The target is a death domain-containing protein from the sponge *Amphimedon queenslandica*; the sequence used may be one domain of it.

Target sequence: DISEKKSCWLKDFCCCNLSAPTSNLLPDVLDERHASVILKAIKDLVVELEEFGIHLGLSNAIIQEIKVNAPHEIRTRRKDIIIAWLETGTATRSALISALEDVERFDIATKVKGLPAV

Starting binder, a 65-residue minibinder: SREEIIREIEDTANDIRYLMRQMRREVRRLRRRGKREEAKEVGKLYMLSIYDNLMEIYELLQRLQ

The predicted pose of the binder on its target:
Amino acid sequence: DISEKKSCWLKDFCCCNLSAPTSNLLPDVLDERHASVILKAIKDLVVELEEFGIHLGLSNAIIQEIKVNAPHEIRTRRKDIIIAWLETGTATRSALISALEDVERFDIATKVKGLPAV
Amino acid sequence: SREEIIREIEDTANDIRYLMRQMRREVRRLRRRGKREEAKEVGKLYMLSIYDNLMEIYELLQRLQ
């Protein structure tokens, strides 16, 4: 909780309110260039990861394939989920935020709202 | 940006504390339900995430000298 308040300090310097141009924030449309920033934001998803992938719109078949290909490798599972999602061509910042809220990680969803442009 | 590095270390340390609490909670919940193999797997996944966060702190400390 305290670390989130300190992180907000940086966001206050980097991003004005939404009435200003949002060039300092992640764009609504996301692609493979944004993978690193997204992965850093979700690095603490563990048991929530599969449901999160489903809420991003990935099929259960894709999620299970990722699990089979990365047994006991949670970092790789996160990466494969995000890459698969970004490759759909339909990835948006709002969808990412919504999926995080759906797995009740409101703390991460708030961080995503303030992430800087890549 | 020395201040940015210090902030990242603090954030990561808090993430580790969170992950440890969640691991204990989830492993305990599964054991109480008799799902011992699932609890073991979940524990391993949390430990990998904790390890990744520890390595991030080590790297940040190296940048700080």

Nothing described here was made or tested in a laboratory: the structures and the effects on binding are all computed predictions.

The first variant carried two swaps in the binder, Asp11→Glu in helix 1 and Leu48→Gln in helix 2. Computed binding went up by a large margin, and the pair was carried forward. Residue 11 had no steady target contact before or after. At 48, Leu had only grazed the target's His72, Glu73 and Ile74, whereas Gln hydrogen-bonded to the backbone of His72 and Ile74 and rested against Ile74. A polar side chain probably suits exposed backbone better than Leu does, but the swaps came together, so the gain can't be assigned to either.

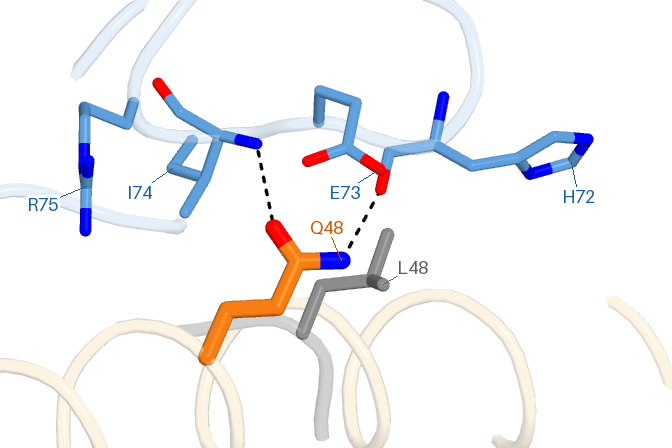
Close-up of Leu48→Gln with the target's His72, Glu73, Ile74 and Arg75; the old side chain is gray, the new one orange and the target blue. Each close-up shows one of several predicted models, with close polar atoms joined by dashes; some don't hold up in repeat predictions, and the text doesn't count them.

Next came Glu41→Asp in the binder's helix 2, tried on that new best design so far. Computed binding held level, and the swap was not kept. Glu41 had hydrogen-bonded to the target's His72; Asp, with the same charge on a shorter side chain, made only slight contact there. The shorter reach may explain the lost bond, which seems to have mattered little.

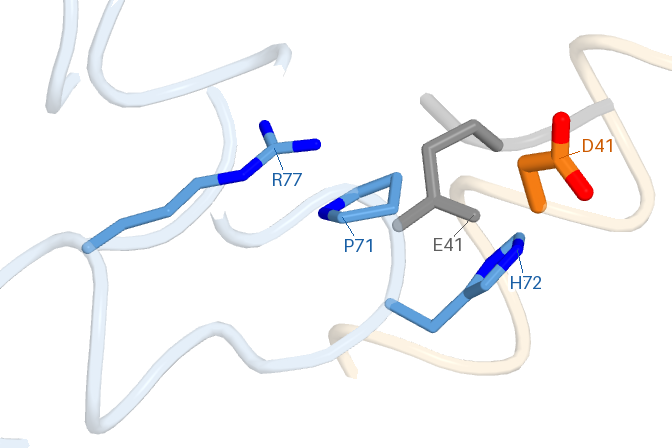
Close-up of Glu41→Asp with the target's Pro71, His72 and Arg77.

The third variant changed Ser49, also in helix 2, to Met. Computed binding went down, so Ser stayed. Ser49 had hydrogen-bonded to the target's Arg78. Met can't make that bond through its side chain; it lay against Val46 instead, and the binder settled in a different pose. The lost polar contact may be part of the cost, though the shift in pose blurs the comparison.

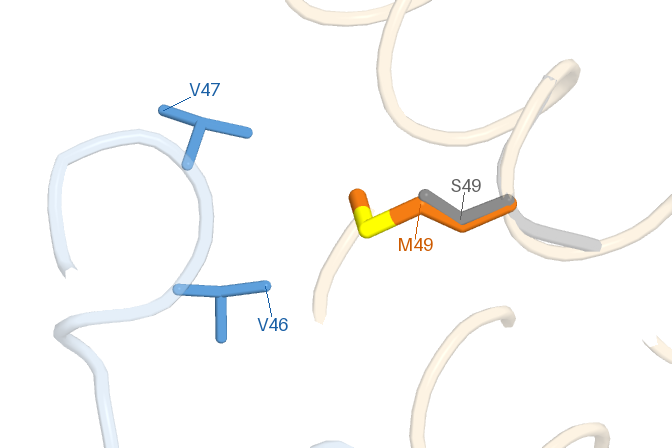
Close-up of Ser49→Met with the target's Val46 and Val47, the old binder laid onto the new pose.

In helix 1, Tyr18→His was tried on the best design so far. Computed binding was unchanged, and Tyr was retained. Tyr18 had stacked its bulk against the target's Arg105, while the smaller His made only a marginal contact. That contact appears to carry little weight by itself.

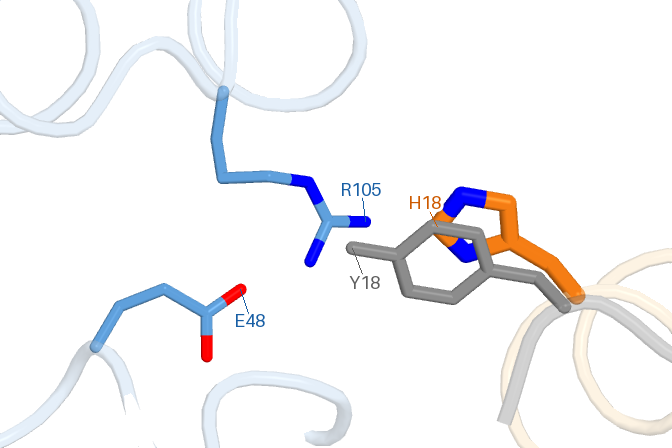
Close-up of Tyr18→His with the target's Glu48 and Arg105.

Leu45→Arg followed, near the middle of helix 2. Computed binding went down steeply, and the swap was dropped. Leu45 had nestled against the target's His72 and Ile74; with Arg, the model could no longer place the binder with confidence. Putting a charged side chain where a greasy one had been buried against Ile74 is a likely reason.

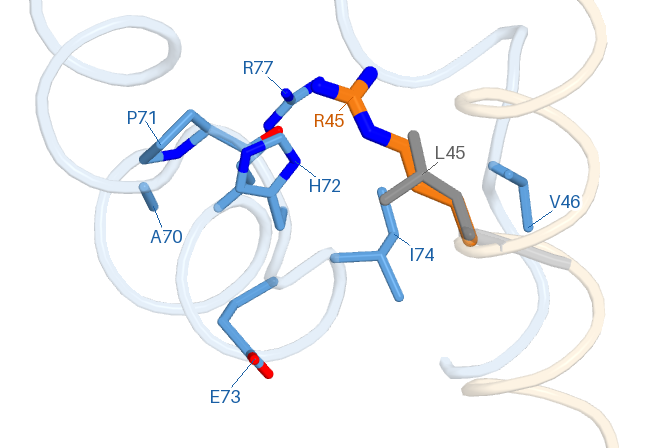
Close-up of Leu45→Arg with the target's Val46, Ala70, Pro71, His72, Glu73, Ile74 and Arg77, the variant laid onto the earlier design's pose.

Glu26→Arg, at the far end of helix 1, reversed a charge. Computed binding went down by a large margin, and Glu remained. Yet both side chains lay against the target's Val47, and no other contact changed. The listed contacts therefore don't account for the drop.

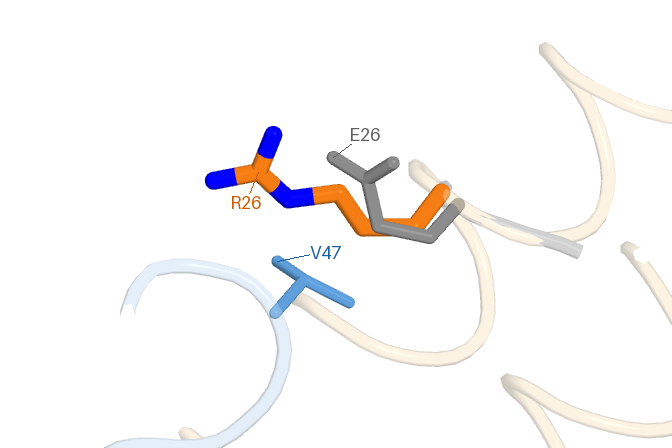
Close-up of Glu26→Arg with the target's Val47.

Asp15→Glu, in helix 1, kept the charge and added length. Computed binding went down, and Asp was kept. Asp15 had formed a salt bridge with the target's Lys43 while sitting close to Asp44, a like charge. Glu kept all of that and added a salt bridge with Lys111; elsewhere, the binder's Glu41 gained one with Arg77. On contacts alone this should have looked better, so the loss goes unexplained.

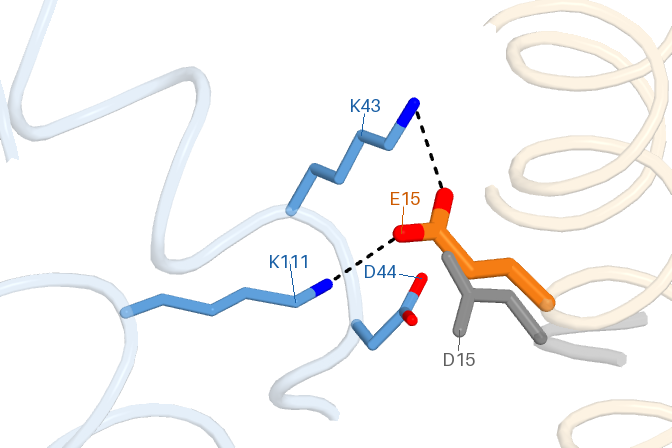
Close-up of Asp15→Glu with the target's Lys43, Asp44 and Lys111.

Two helix 2 swaps were then tried together, Glu41→Arg and Ser49→Ile. Computed binding went down sharply, and neither was carried forward. The hydrogen bonds from Glu41 to the target's His72 and from Ser49 to Arg78 had no confident replacement, because the binder no longer had a reliable predicted position. Arg41 would bring positive charge towards a target surface already holding Arg77, and Ile49 can't hydrogen-bond through its side chain. Either might have done the harm; the pair doesn't say which.

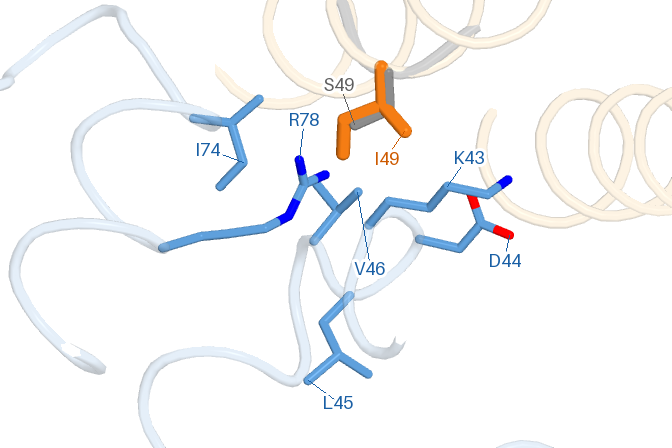
Close-up of Ser49→Ile with the target's Lys43, Asp44, Leu45, Val46, Ile74 and Arg78, the variant laid onto the earlier design's pose.

Glu8→Ser, towards the start of helix 1, gave computed binding that stayed where it was, and Glu8 was left in place. Neither side chain had a steady contact with the target, which fits the flat result.

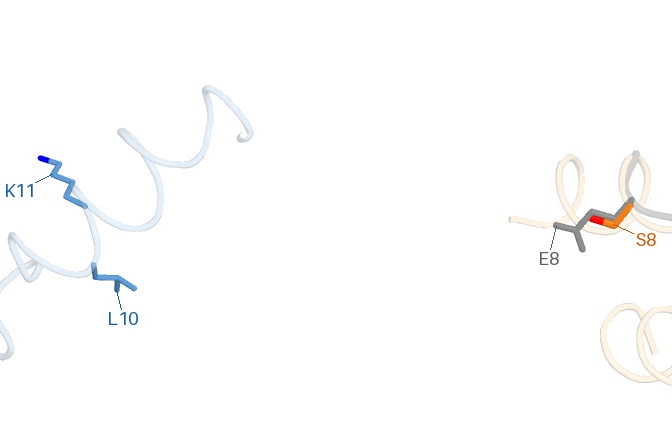
Close-up of Glu8→Ser with the target's Leu10 and Lys11.

Position 15 came up again with Asp15→Ser. Computed binding neither rose nor fell appreciably, and Asp stayed. The salt bridge with the target's Lys43 disappeared, as did the like charge beside Asp44, to which Ser made a hydrogen bond instead. Losing an attraction and a repulsion together may have roughly balanced out.

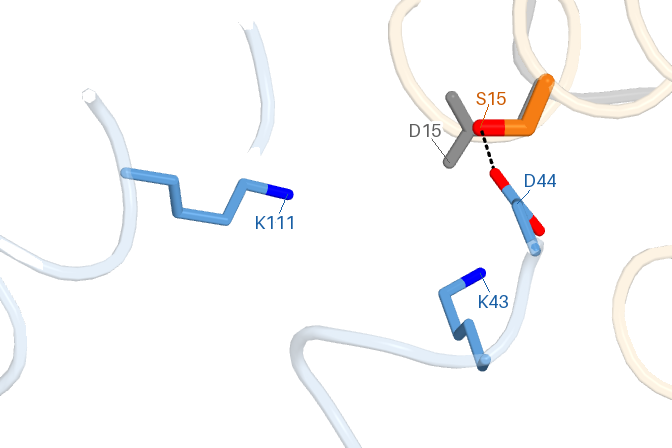
Close-up of Asp15→Ser with the target's Lys43, Asp44 and Lys111.

Glu4→Asp, near the binder's first residues, was another small change that kept the charge. Computed binding did not move, and Glu was retained. Residue 4 had no steady target contact in either form. The binder's Glu8 picked up a salt bridge with the target's Lys40, with no visible benefit.

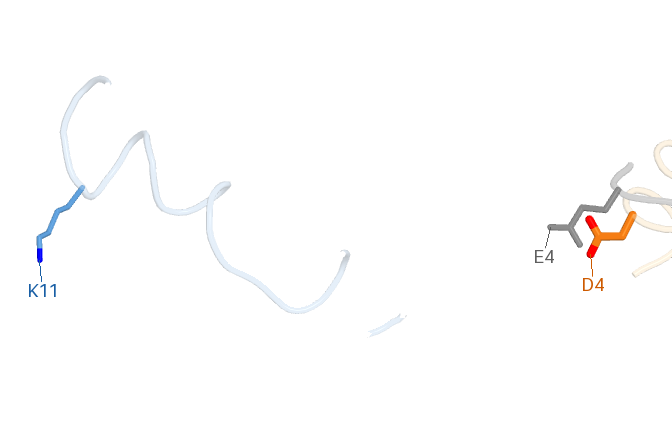
Close-up of Glu4→Asp with the target's Lys11.

Asn53→Met, in helix 2, replaced a polar side chain with a greasy one. Computed binding went down a long way, and Asn was kept. Asn53 had hydrogen-bonded to both Lys43 and Asp44 of the target; Met merely rested against them, and the binder's Asp15 lost its packing on Asp44. Two charged neighbours probably favor a side chain that can hydrogen-bond.

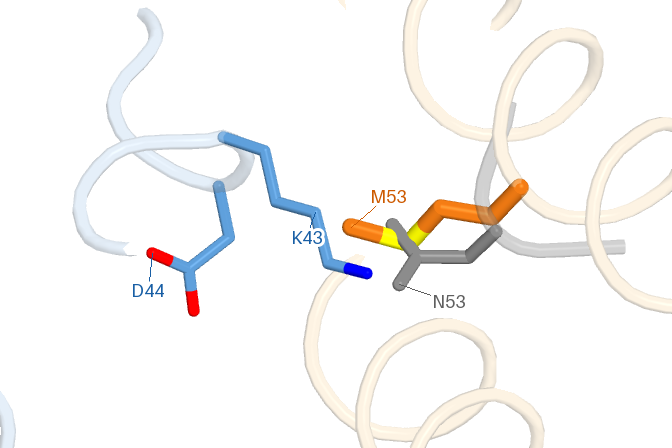
Close-up of Asn53→Met with the target's Lys43 and Asp44.

The next variant paired Asp15→Asn in helix 1 with Arg63→Ile near the end of helix 2. Computed binding went down, and both were set aside. Asn15 gave up the salt bridge with the target's Lys43 but hydrogen-bonded to Asp44 and still packed on it. The binder's Asn53 lost its hydrogen bond to Lys43, while residue 63 had no steady contact before or after. With two swaps at once, the blame can't be divided.

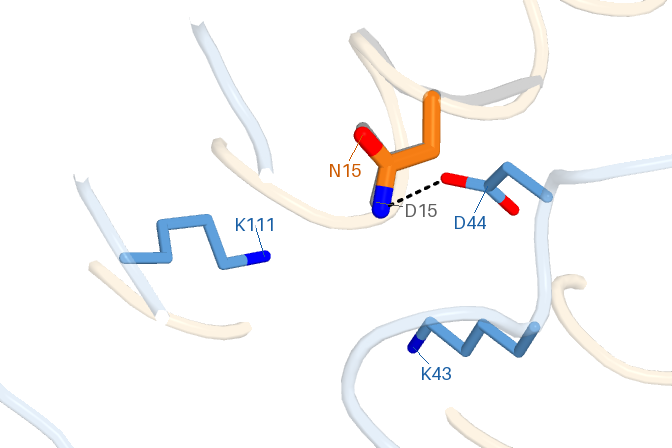
Close-up of Asp15→Asn with the target's Lys43, Asp44 and Lys111.

Tyr46→Ile, in helix 2, exchanged an aromatic side chain for a smaller greasy one. Computed binding was much the same, and Tyr stayed. Both side chains packed on the target's Val46 and Val47. Around them, the binder's Tyr18 and Gln22 gained hydrogen bonds to Glu48 and Gln22 touched Val47, while Val42 lost its hold on Val47. The greasy contact seems to be what matters here, more than the aromatic ring.

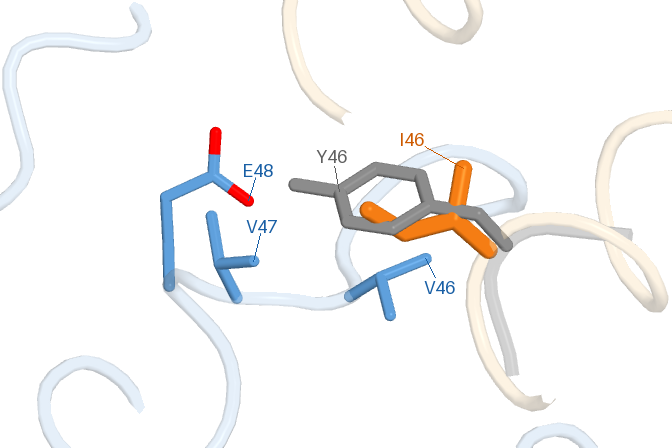
Close-up of Tyr46→Ile with the target's Val46, Val47 and Glu48.

Asp15→Gly removed the side chain at 15 altogether. Computed binding went up, and Gly15 was carried forward. The salt bridge with the target's Lys43 vanished and only a faint touch on Asp44 remained. The binder's Glu8 gained a salt bridge with Lys40, while Asn53 lost its hydrogen bond to Lys43. Relief from the like charge at Asp44 can't be the whole story, since Ser15 gave that too without a gain. Gly also tends to loosen helices, so the result deserves some caution.

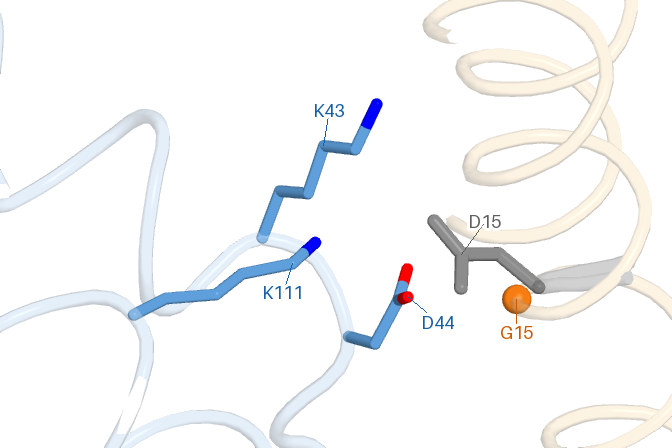
Close-up of Asp15→Gly with the target's Lys43, Asp44 and Lys111.

On this updated design, Glu4→Ala took away the charge at residue 4. Computed binding showed no real change, and Glu remained. Neither residue had a steady contact with the target, in keeping with the earlier Asp swap there.

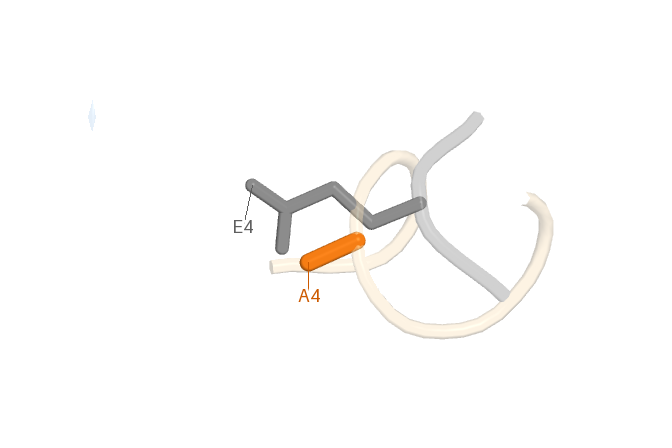
Close-up of Glu4→Ala, with no target residue close enough to be drawn.

Ser49→Thr kept the hydroxyl group at 49 and added a methyl group. Computed binding went up, making this the best design so far. Thr kept the hydrogen bond to the target's Arg78 and also packed on Val46, and the binder's Asn53 regained its hydrogen bond to Lys43. Thr probably does well by combining the two contacts, where Met had gained Val46 only by giving up Arg78.

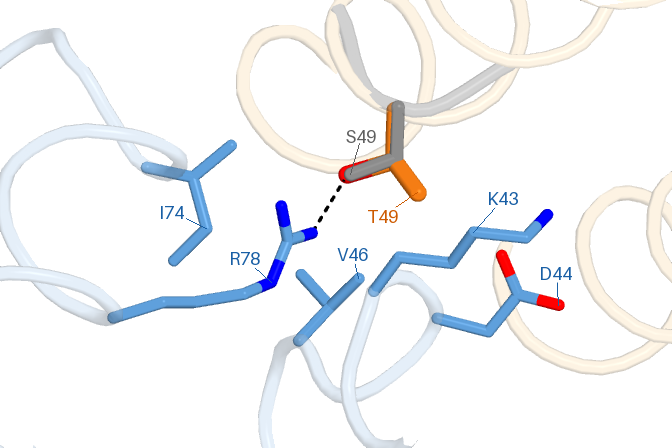
Close-up of Ser49→Thr with the target's Lys43, Asp44, Val46, Ile74 and Arg78.

Glu11→Asn revisited a residue introduced in the first variant. Computed binding stayed level, and Glu was kept. By now Glu11 formed a salt bridge with the target's Lys111, which the uncharged Asn lost. That salt bridge seems to add little in this setting.

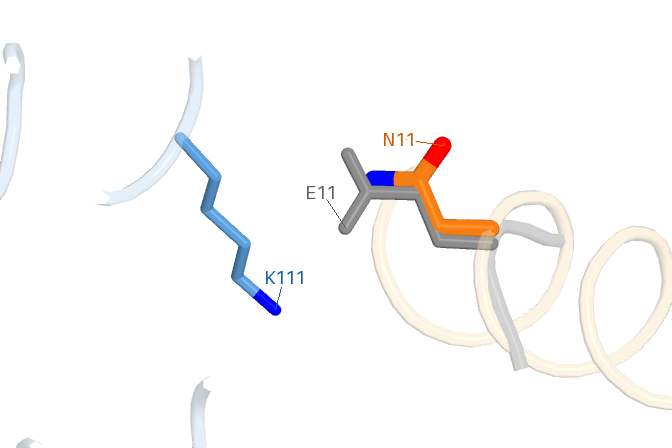
Close-up of Glu11→Asn with the target's Lys111.

Asn53→Glu put a negative charge at 53. Computed binding went down, and Asn stayed. Its hydrogen bonds to the target's Lys43 and Asp44 gave way to packing on Lys43, with a like charge now near Asp44. Repulsion there, along with the lost hydrogen bonds, plausibly explains the drop.

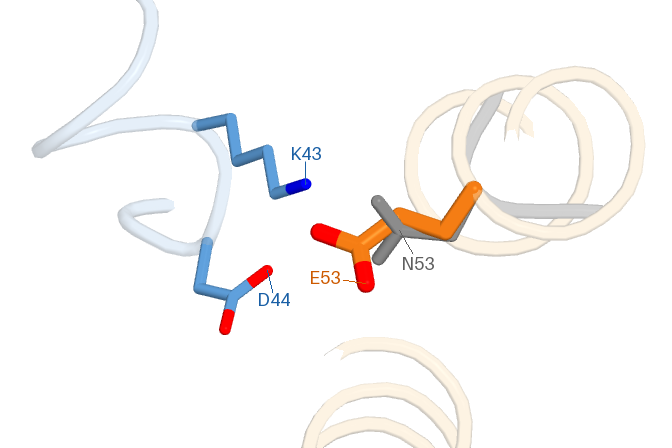
Close-up of Asn53→Glu with the target's Lys43 and Asp44.

The best design overall was therefore the Ser49→Thr variant, which differs from the start by Asp11→Glu, Asp15→Gly, Leu48→Gln and Ser49→Thr. Its computed binding is far above that of the starting binder.

Final binder sequence: SREEIIREIEETANGIRYLMRQMRREVRRLRRRGKREEAKEVGKLYMQTIYDNLMEIYELLQRLQ

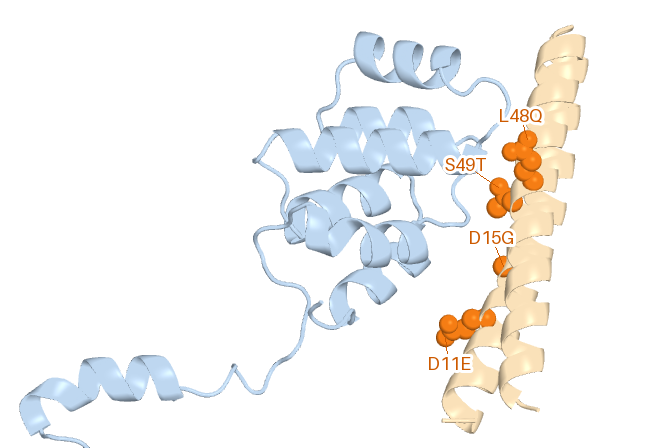
The whole final complex, with the target pale blue, the binder pale orange and the side chains that differ from the start shown as orange spheres.

For this target, the predictions favor a binder whose second helix carries most of the interface. Position 45 wants a greasy side chain against the target's His72 and Ile74, and Arg there was heavily penalized. Position 46 also wants a greasy one, for Val46 and Val47, and Tyr and Ile served equally well. Position 49 favors a small side chain with a hydroxyl group, best as Thr, which reaches both Arg78 and Val46. Position 53 favors Asn, between Lys43 and Asp44; Met and Glu were both worse. Gln48 looks well suited to the backbone at His72 and Ile74, though its gain arrived together with Glu11. At 41, Glu and Asp were equivalent, and Arg failed only in company with Ile49.

In helix 1, Glu26 is best left alone, since Arg cost a great deal for reasons the contacts don't show. Position 15 did best as Gly, and a longer acid there was worse despite an extra salt bridge. Positions 4, 8, 11 and 18 tolerated the swaps tried on them. The broader caution is that a new salt bridge at the rim did not reliably raise computed binding, while losing a well-placed greasy or hydrogen-bonding side chain in helix 2 often lowered it.